Antibody replacements at the surface of a DUF952 domain-containing protein

An arginine on one of the target's loops is the most distinctive residue of this site. In the starting complex, both chains of an antibody Fv close around it with acidic and nonpolar side chains. All structures and binding outcomes here come from computational prediction, and none has been measured in an assay.

Target sequence: MALIFHLTYKDAWEAAKPTGEYAAPSLVEEGFIHCSKDIPQLLKVSARLYPGDANLLVLDVDLDKLNSPIKEEPSRSGEIYPHIYGMLNADAVVRERVLKVDADGQHFLEV

Starting Fv: VH: QVQLQESGPGLVAPSQSLSITCTVSGFDFTRHDFNWVRQPPGKGLEWLGMIEVSGKTDYNSALKSRLSISKDNSKSQVFLKMNSLHTDDTARYYCARQSMTWLLYWGQGTTVTVSS VL: DIVLTQSPASLSASVGETVTITCRASGNIYNVLAWYQQKQGKSPQLLVYYADRLKDGVPSRFSGSGSGTQYSLKINSLQPDDFGSYYCQHDDGSSITFGGGTKLEIK

Predicted structure:
Amino acid sequence: MALIFHLTYKDAWEAAKPTGEYAAPSLVEEGFIHCSKDIPQLLKVSARLYPGDANLLVLDVDLDKLNSPIKEEPSRSGEIYPHIYGMLNADAVVRERVLKVDADGQHFLEV
Amino acid sequence: QVQLQESGPGLVAPSQSLSITCTVSGFDFTRHDFNWVRQPPGKGLEWLGMIEVSGKTDYNSALKSRLSISKDNSKSQVFLKMNSLHTDDTARYYCARQSMTWLLYWGQGTTVTVSS
Amino acid sequence: DIVLTQSPASLSASVGETVTITCRASGNIYNVLAWYQQKQGKSPQLLVYYADRLKDGVPSRFSGSGSGTQYSLKINSLQPDDFGSYYCQHDDGSSITFGGGTKLEIK
């Protein structure tokens, strides 16, 4: 099972889940949904863009169930990120995890 | 609705300093990188520099000694300062929000004329 | 630093024609290239990112292509609204570089 990971707000995912499809704001603005290849890459994104934010979920996306195409594309740093070019069908999300914040404000995931 | 709006002095004397403010609305300012780009009359686009989410800056190497970029997260503002102005610094100055490796949203720009 | 060389610097064409603008990079840029349109008196607007991805809302008569050091923007069946200036752009992680621009004028 090949997985990629999407960082989203709890309320955004809860609103989208019953409709069967999810569109991050980036899909409208940029034409794709931002994802991470693994949890270390996701934690870099959360630390850089969402420091200390306690309202985040990590969505585990199963590539075998995803309806929209994936493209592997570079950031400014040259690091390659997976991008979903289209809606994220909700049944491709196989796990939802709260992204926790420790006493120092750092994000982490519990097993 | 995403908006970026530049505000600057219009006319500035040579050897003085230029200060321009980019005021941003319609998205979470603190999660994006911002760039400054200028365009002299009738000429092409010239990148001046950028400020990352972290506050880290990068500058056009030819202009670095005269440039300073900063931001104020509480006001959703990005600032450009340029010292030791020449008439060649006459241009339209843009701020832009970066996405990955491109400039996705641009302000309307503000014209600065450097003249005696 | 990467240098981007656009050609031609100016181009005259009629409504209905097809034109191609090129952007040559001084080294491999791995498809990290964007194209912008700037109409007279307006801000630049993104057309293409990652060399060949068309921004939503941009007409399909625009297309980007290329790899390595050679990139192109093609405009099929020119419309009156397409006249203006076009710029390619690269970001190497520490600086942004624009090509010199191509002015597309009505014949």

Numbering runs sequentially along each chain. H: and L: mark the antibody's heavy and light chains, and residues without a prefix belong to the target. The arginine is Arg76. Beyond it, CDR-H1 meets the helical Arg48 and Leu49, CDR-H3 reaches Glu29, Glu30, Phe32 and His34, and CDR-L2 lies against the strand residues Lys71, Glu73 and Pro74. Each mutant is compared with the parent sequence, meaning the best design so far.

1. With L:G93Y, in CDR-L3, computed binding goes down sharply. The glycine hydrogen-bonds to Arg76 through its backbone, whereas the mutant cannot be placed reliably on the target, so its contacts are unknown. A tyrosine may be too bulky for this close approach, or the loop may need a backbone conformation that favors glycine.

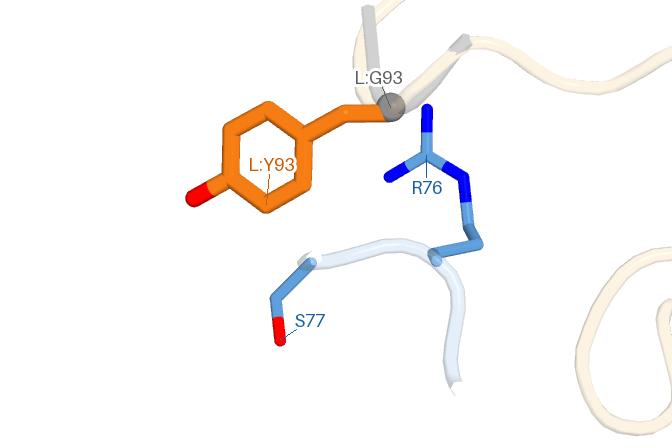
L:G93Y is overlaid on the parent's pose near Arg76 and Ser77, with the old residue in gray, the new one in orange and the target's residues in blue. Here and below, any dashes link polar atoms that lie close in one sampled model; the text goes by what most predictions agree on, which may be fewer bonds.

2. H:D33E, in CDR-H1, comes out behind in the prediction. Glutamate keeps the salt bridge that aspartate makes with Arg48, but elsewhere H:Asp58 loses its bridge to Arg76. The charge is the same, so the extra methylene probably fits less comfortably between these arginines.

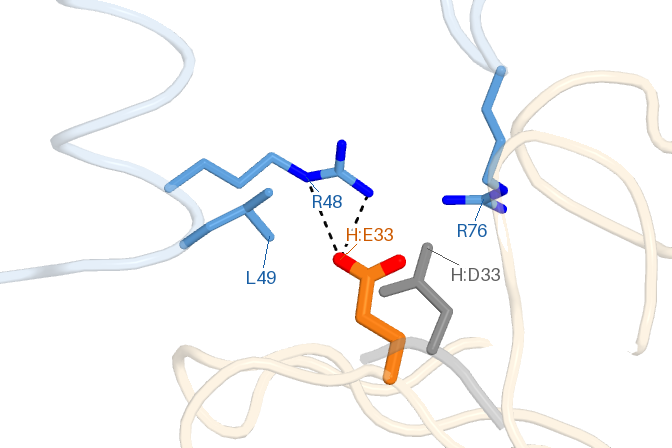
H:D33E is shown with Arg48, Leu49 and Arg76.

3. L:D91S underperforms in silico by a wide margin. The CDR-L3 aspartate lies against Arg76 and forms a salt bridge with it, while the shorter, neutral serine makes no lasting contact. The H:Asp58 bridge to Arg76 also goes, as do the contact of H:Met100 with His83 and the hydrogen bond from H:Arg31 to the Leu49 backbone. New contacts, including a bridge from H:Asp33 to Arg76, do not compensate. The carboxylate seems to hold the arginine in a position that suits the wider interface.

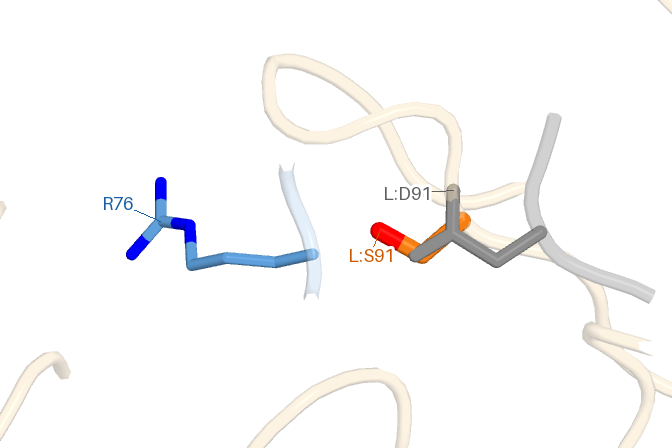
L:D91S is shown with Arg76.

4. Predicted binding is improved by H:M100E, in CDR-H3. Methionine rests against His34, Ser75 and His83. Glutamate retains only the His34 contact but adds a hydrogen bond to that ring. A well-placed polar partner for the histidine appears to be worth more than broader, less specific packing. This mutant becomes the parent sequence.

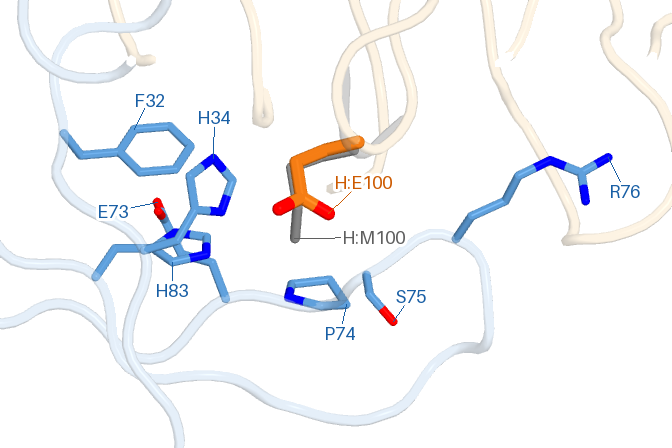
H:M100E is shown among Phe32, His34, Glu73, Pro74, Ser75, Arg76 and His83.

5. At the same position, H:E100Y makes computed binding go down. Tyrosine still touches His34, but without the hydrogen bond. Although contacts with Tyr9, Glu30 and Pro74 appear elsewhere, H:Met50, H:Glu52 and H:Asp58 all lose their hold on Arg76. The large ring probably shifts the heavy chain, and like methionine it fails to give His34 a polar partner. Glutamate stays.

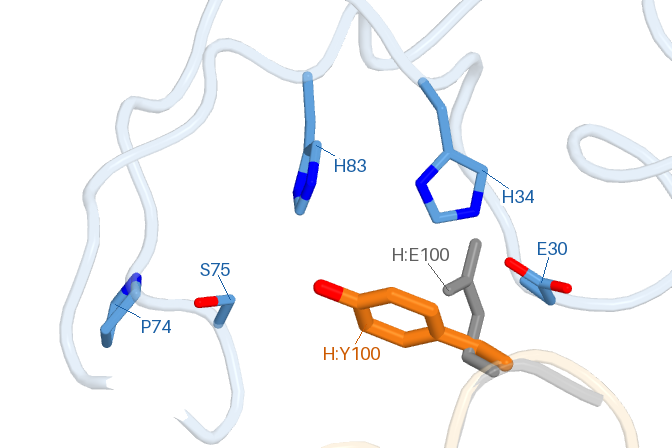
H:E100Y is shown with Glu30, His34, Pro74, Ser75 and His83, the parent overlaid on the mutant's pose.

6. The double mutant H:M50Q+H:S99P falls behind in the prediction. In CDR-H2, glutamine exchanges methionine's packing against Arg76 for a hydrogen bond. In CDR-H3, proline stays against Glu30 but has no hydroxyl to continue serine's hydrogen bond to it. H:Trp102 gains contact with Glu30, and H:Asp58 loses its Arg76 bridge. The missing bond to Glu30 is a plausible cost, but either replacement could be responsible.

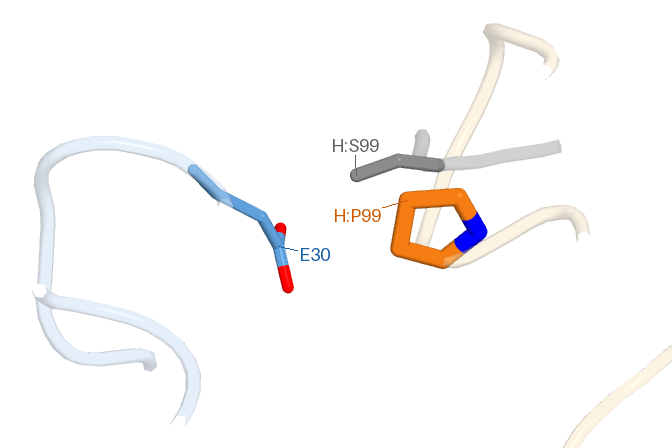
H:S99P is shown with Glu30.

7. Predicted binding is reduced for H:R31D+L:S95I. In this model of the parent, the CDR-H1 arginine lies along Leu49 and Tyr50, and the shorter aspartate keeps only Tyr50. It also brings negative charge toward Asp53, the arginine's partner in the starting complex. In CDR-L3, isoleucine grazes Arg76 just as serine does, and neighboring L:Ser94 gains a backbone hydrogen bond to that arginine. The charge reversal looks the likelier cause, though it is not tested alone.

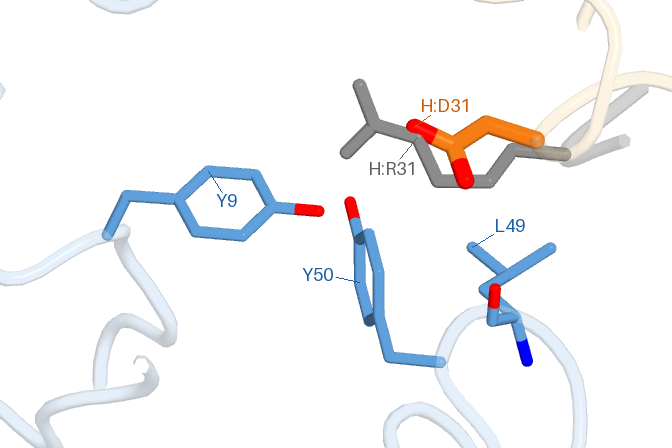
H:R31D is shown with Tyr9, Leu49 and Tyr50.

8. L:D92M leaves predicted binding essentially unchanged. This CDR-L3 aspartate has no regular partner on the target, and methionine only brushes Arg76. Meanwhile H:Asp33 takes over from H:Asp58 in bridging to Arg76, which suggests that the arginine can exchange some acidic partners at little cost. The parent sequence is kept.

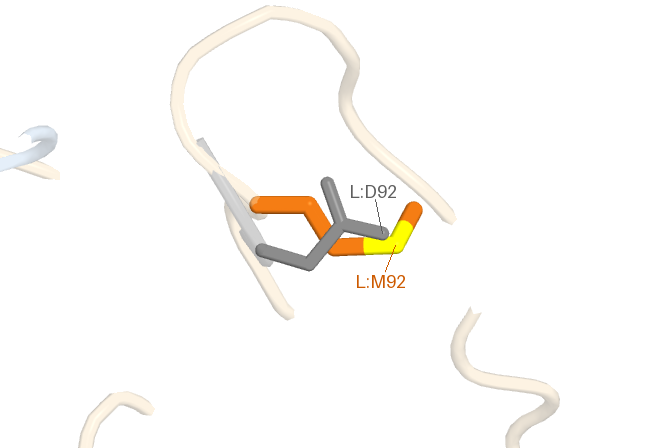
L:D92M is shown with no target residue near enough to draw.

9. L:R53S, in CDR-L2, outperforms the parent in silico. The arginine forms a salt bridge with Glu73 and touches Tyr85, but it also presses against Lys71, bringing like charges together. Serine gives up the bridge and hydrogen-bonds to Lys71 instead, while the framework residue L:Tyr49 picks up contact with Tyr85. Relief from repulsion and crowding probably outweighs the lost ion pair. Serine is carried forward.

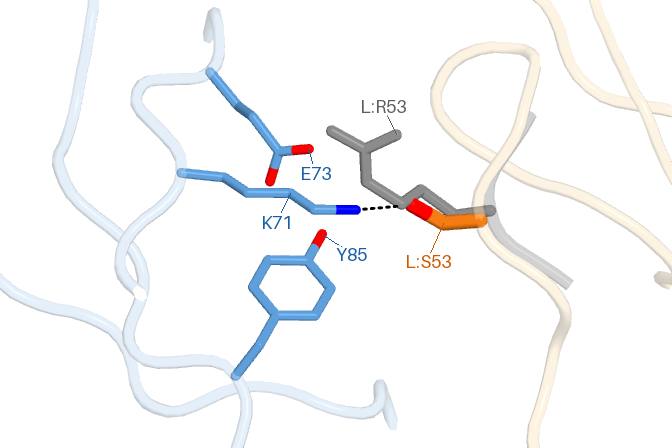
L:R53S is shown with Lys71, Glu73 and Tyr85.

10. Computed binding goes down with H:R31K+H:S99T. Here the parent's arginine hydrogen-bonds to Tyr9 and the Leu49 backbone, lies against Leu49 and Tyr50, and forms a salt bridge with Asp53. Lysine keeps only the backbone bond and the Tyr50 contact, presumably because its amine cannot span the partners that a broad guanidinium group reaches. Threonine still touches Glu30 but, despite its hydroxyl, loses serine's hydrogen bond. Both conservative replacements shed polar contacts, and their effects cannot be separated.

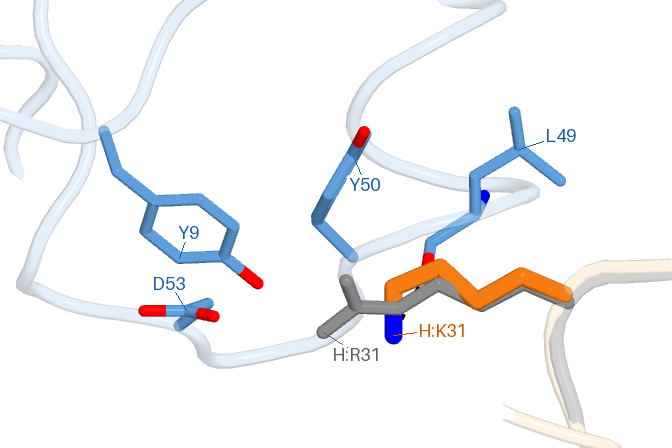
H:R31K is shown with Tyr9, Leu49, Tyr50 and Asp53.

11. H:V53A, in CDR-H2, underperforms in silico. Valine makes only light contact with Arg48 and Leu49, yet when it shrinks to alanine, both that contact and the salt bridge from H:Asp33 to Arg48 disappear. The branched side chain may help keep Arg48 in place for its acidic partner.

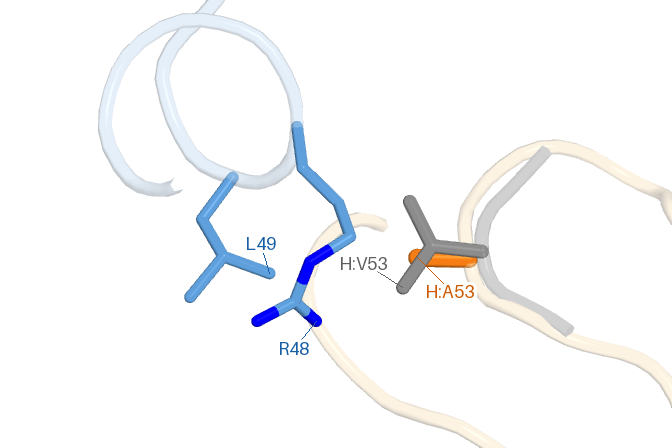
H:V53A is shown with Arg48 and Leu49.

12. With L:S53Y, predicted binding is reduced. Tyrosine makes more contacts than serine, hydrogen-bonding to Lys71 and Glu73 and lying against Lys71 and Tyr85, but L:Tyr49 loses its own contact with Tyr85. Since this replacement is neutral, repulsion cannot be the whole story at this position. Both arginine and tyrosine trail serine, which suggests that bulk is unwelcome too.

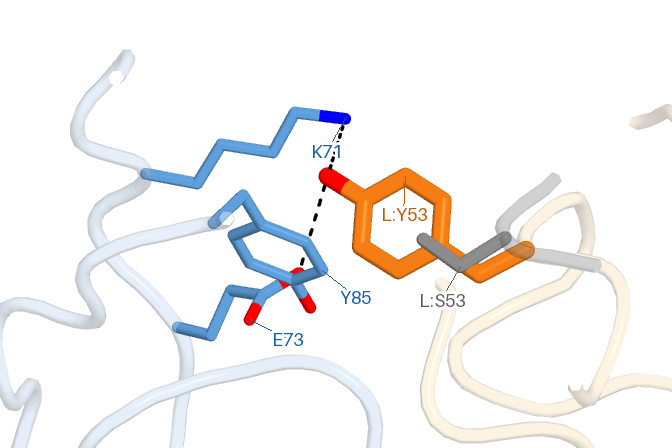
L:S53Y is shown with Lys71, Glu73 and Tyr85.

13. H:W102L, in CDR-H3, comes out far behind in the prediction. Tryptophan sits against Phe32, whereas leucine finds no consistent contact. L:Tyr50 also loses its packing against Pro74, and H:Asp58 its Arg76 bridge. Fresh contacts with Glu29, Glu30 and Ser75 do not make up the loss. Hydrophobicity alone seems insufficient here, and the indole's reach and flat face are probably what Phe32 requires.

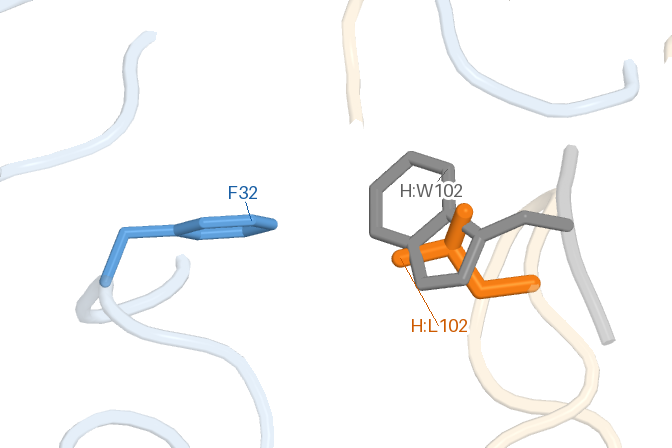
H:W102L is shown with Phe32.

14. Computed binding goes up with H:S54D+L:D56P. Neither serine nor aspartate at the CDR-H2 position makes a persistent target contact. In CDR-L2, however, an aspartate that has no partner gives way to a proline lying against Val28, Glu29, Glu30 and Gly31. Its compact ring suits the end of this helix, and the replacement removes a negative charge near the glutamates. The contacts point to proline as the source of the gain, but no mutant isolates it. Both replacements enter the parent sequence.

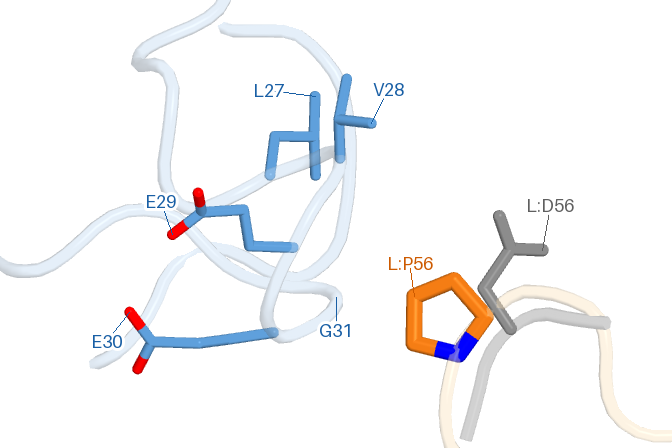
L:D56P is shown with Leu27, Val28, Glu29, Glu30 and Gly31.

15. Predicted binding is greatly reduced for H:W102V+L:Y50H. Valine, like leucine, fails to reach Phe32. In CDR-L2, tyrosine covers Glu73, Pro74 and His83 and hydrogen-bonds to the Pro74 backbone. Histidine instead touches Phe32 and Glu73 and bonds to Glu73 and Tyr85. Other contacts rearrange, with H:Glu100 gaining a hydrogen bond to His83 and H:Asp58 losing its Arg76 bridge. Losing the tryptophan could explain a drop this large, so the histidine's share is unclear.

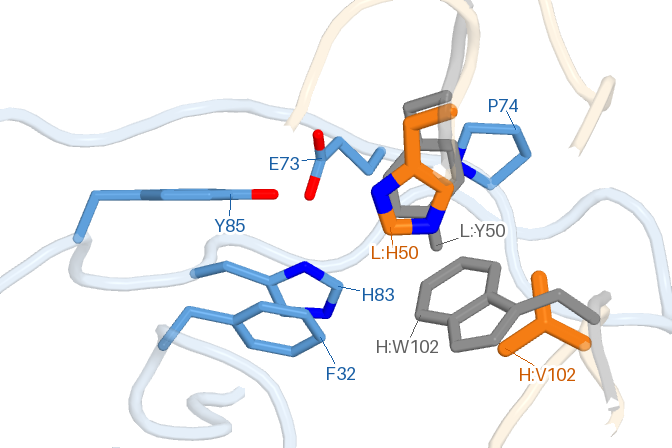
H:W102V+L:Y50H is shown with Phe32, Glu73, Pro74, His83 and Tyr85.

16. L:Y50H+L:S53R underperforms heavily in silico. Histidine keeps contact with Glu73 and Pro74 but loses His83 and the backbone hydrogen bond. Arginine restores both the Glu73 bridge and the close approach to positively charged Lys71. H:Glu52 gains a bridge to Arg48, while L:Tyr49 loses contact with Tyr85 and H:Ser99 its packing against Glu30. Arginine has already trailed serine in an earlier parent, and the smaller histidine ring may add to that cost.

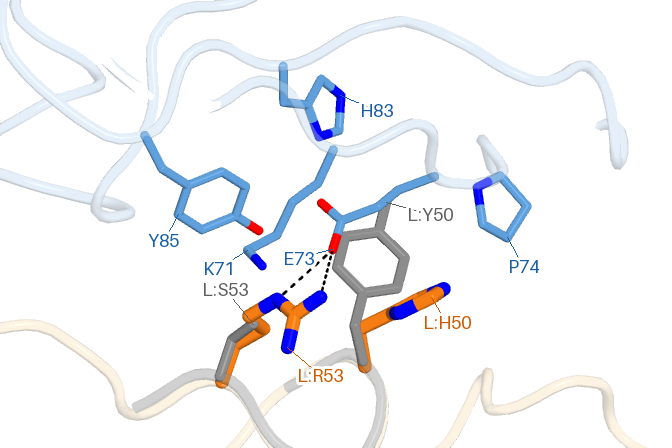
L:Y50H+L:S53R is shown with Lys71, Glu73, Pro74, His83 and Tyr85.

17. H:L104F, in CDR-H3, comes out behind in the prediction. Leucine rests against Glu29, while phenylalanine lies against Glu30 instead. The rigid ring may fit the helix surface less well, but this small exchange of contacts does not clearly explain the result.

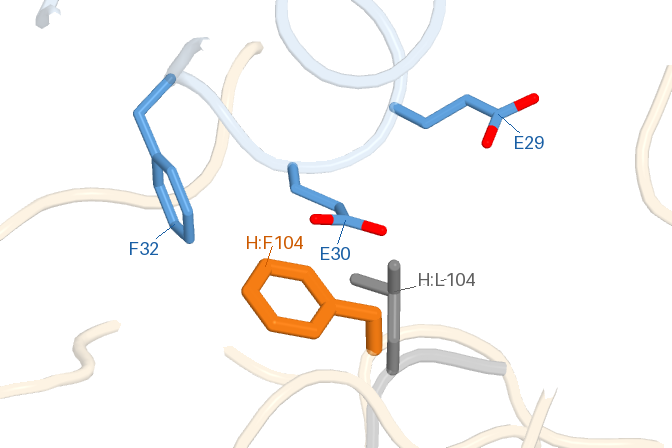
H:L104F is shown with Glu29, Glu30 and Phe32.

The best design overall is mutant 14, which carries H:S54D+H:M100E+L:R53S+L:D56P. Its modelled interface is confident, and it comes out far ahead of the starting Fv in the prediction.

Final Fv: VH: QVQLQESGPGLVAPSQSLSITCTVSGFDFTRHDFNWVRQPPGKGLEWLGMIEVDGKTDYNSALKSRLSISKDNSKSQVFLKMNSLHTDDTARYYCARQSETWLLYWGQGTTVTVSS VL: DIVLTQSPASLSASVGETVTITCRASGNIYNVLAWYQQKQGKSPQLLVYYADSLKPGVPSRFSGSGSGTQYSLKINSLQPDDFGSYYCQHDDGSSITFGGGTKLEIK

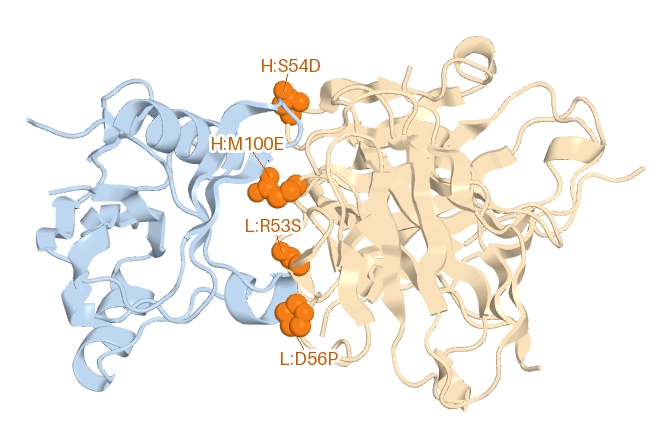
The final complex is shown with the target in pale blue, the Fv in pale orange and the side chains that differ from the start as orange spheres.

The predictions favor a binder that surrounds Arg76 with carboxylates, notably L:Asp91 alongside H:Glu52 and H:Asp58, and leaves glycine at L:93 for a close backbone approach. They also favor the large aromatic H:Trp102 against Phe32. Single replacements of L:Asp91, L:Gly93 and H:Trp102 each cause a large predicted loss.

Elsewhere, the preferred partners are glutamate at H:100 for His34, a small neutral serine at L:53 for Lys71, and aspartate at H:33, supported by H:Val53, for Arg48. Leucine is preferred to phenylalanine at H:104, beside Glu29. Less certainly, because these positions change only in pairs, the predictions favor H:Arg31 for Tyr9, Leu49 and Asp53, H:Ser99 for Glu30, L:Tyr50 over Pro74, and L:Pro56 against the stretch from Val28 to Gly31.

What they disfavor is positive charge beside Lys71, bulky rings at L:53, L:93 and H:100, and smaller aliphatic substitutes for the tryptophan. On this surface, a side chain of the right length with a well-placed polar group often does better in the models than a larger one that touches more of the target.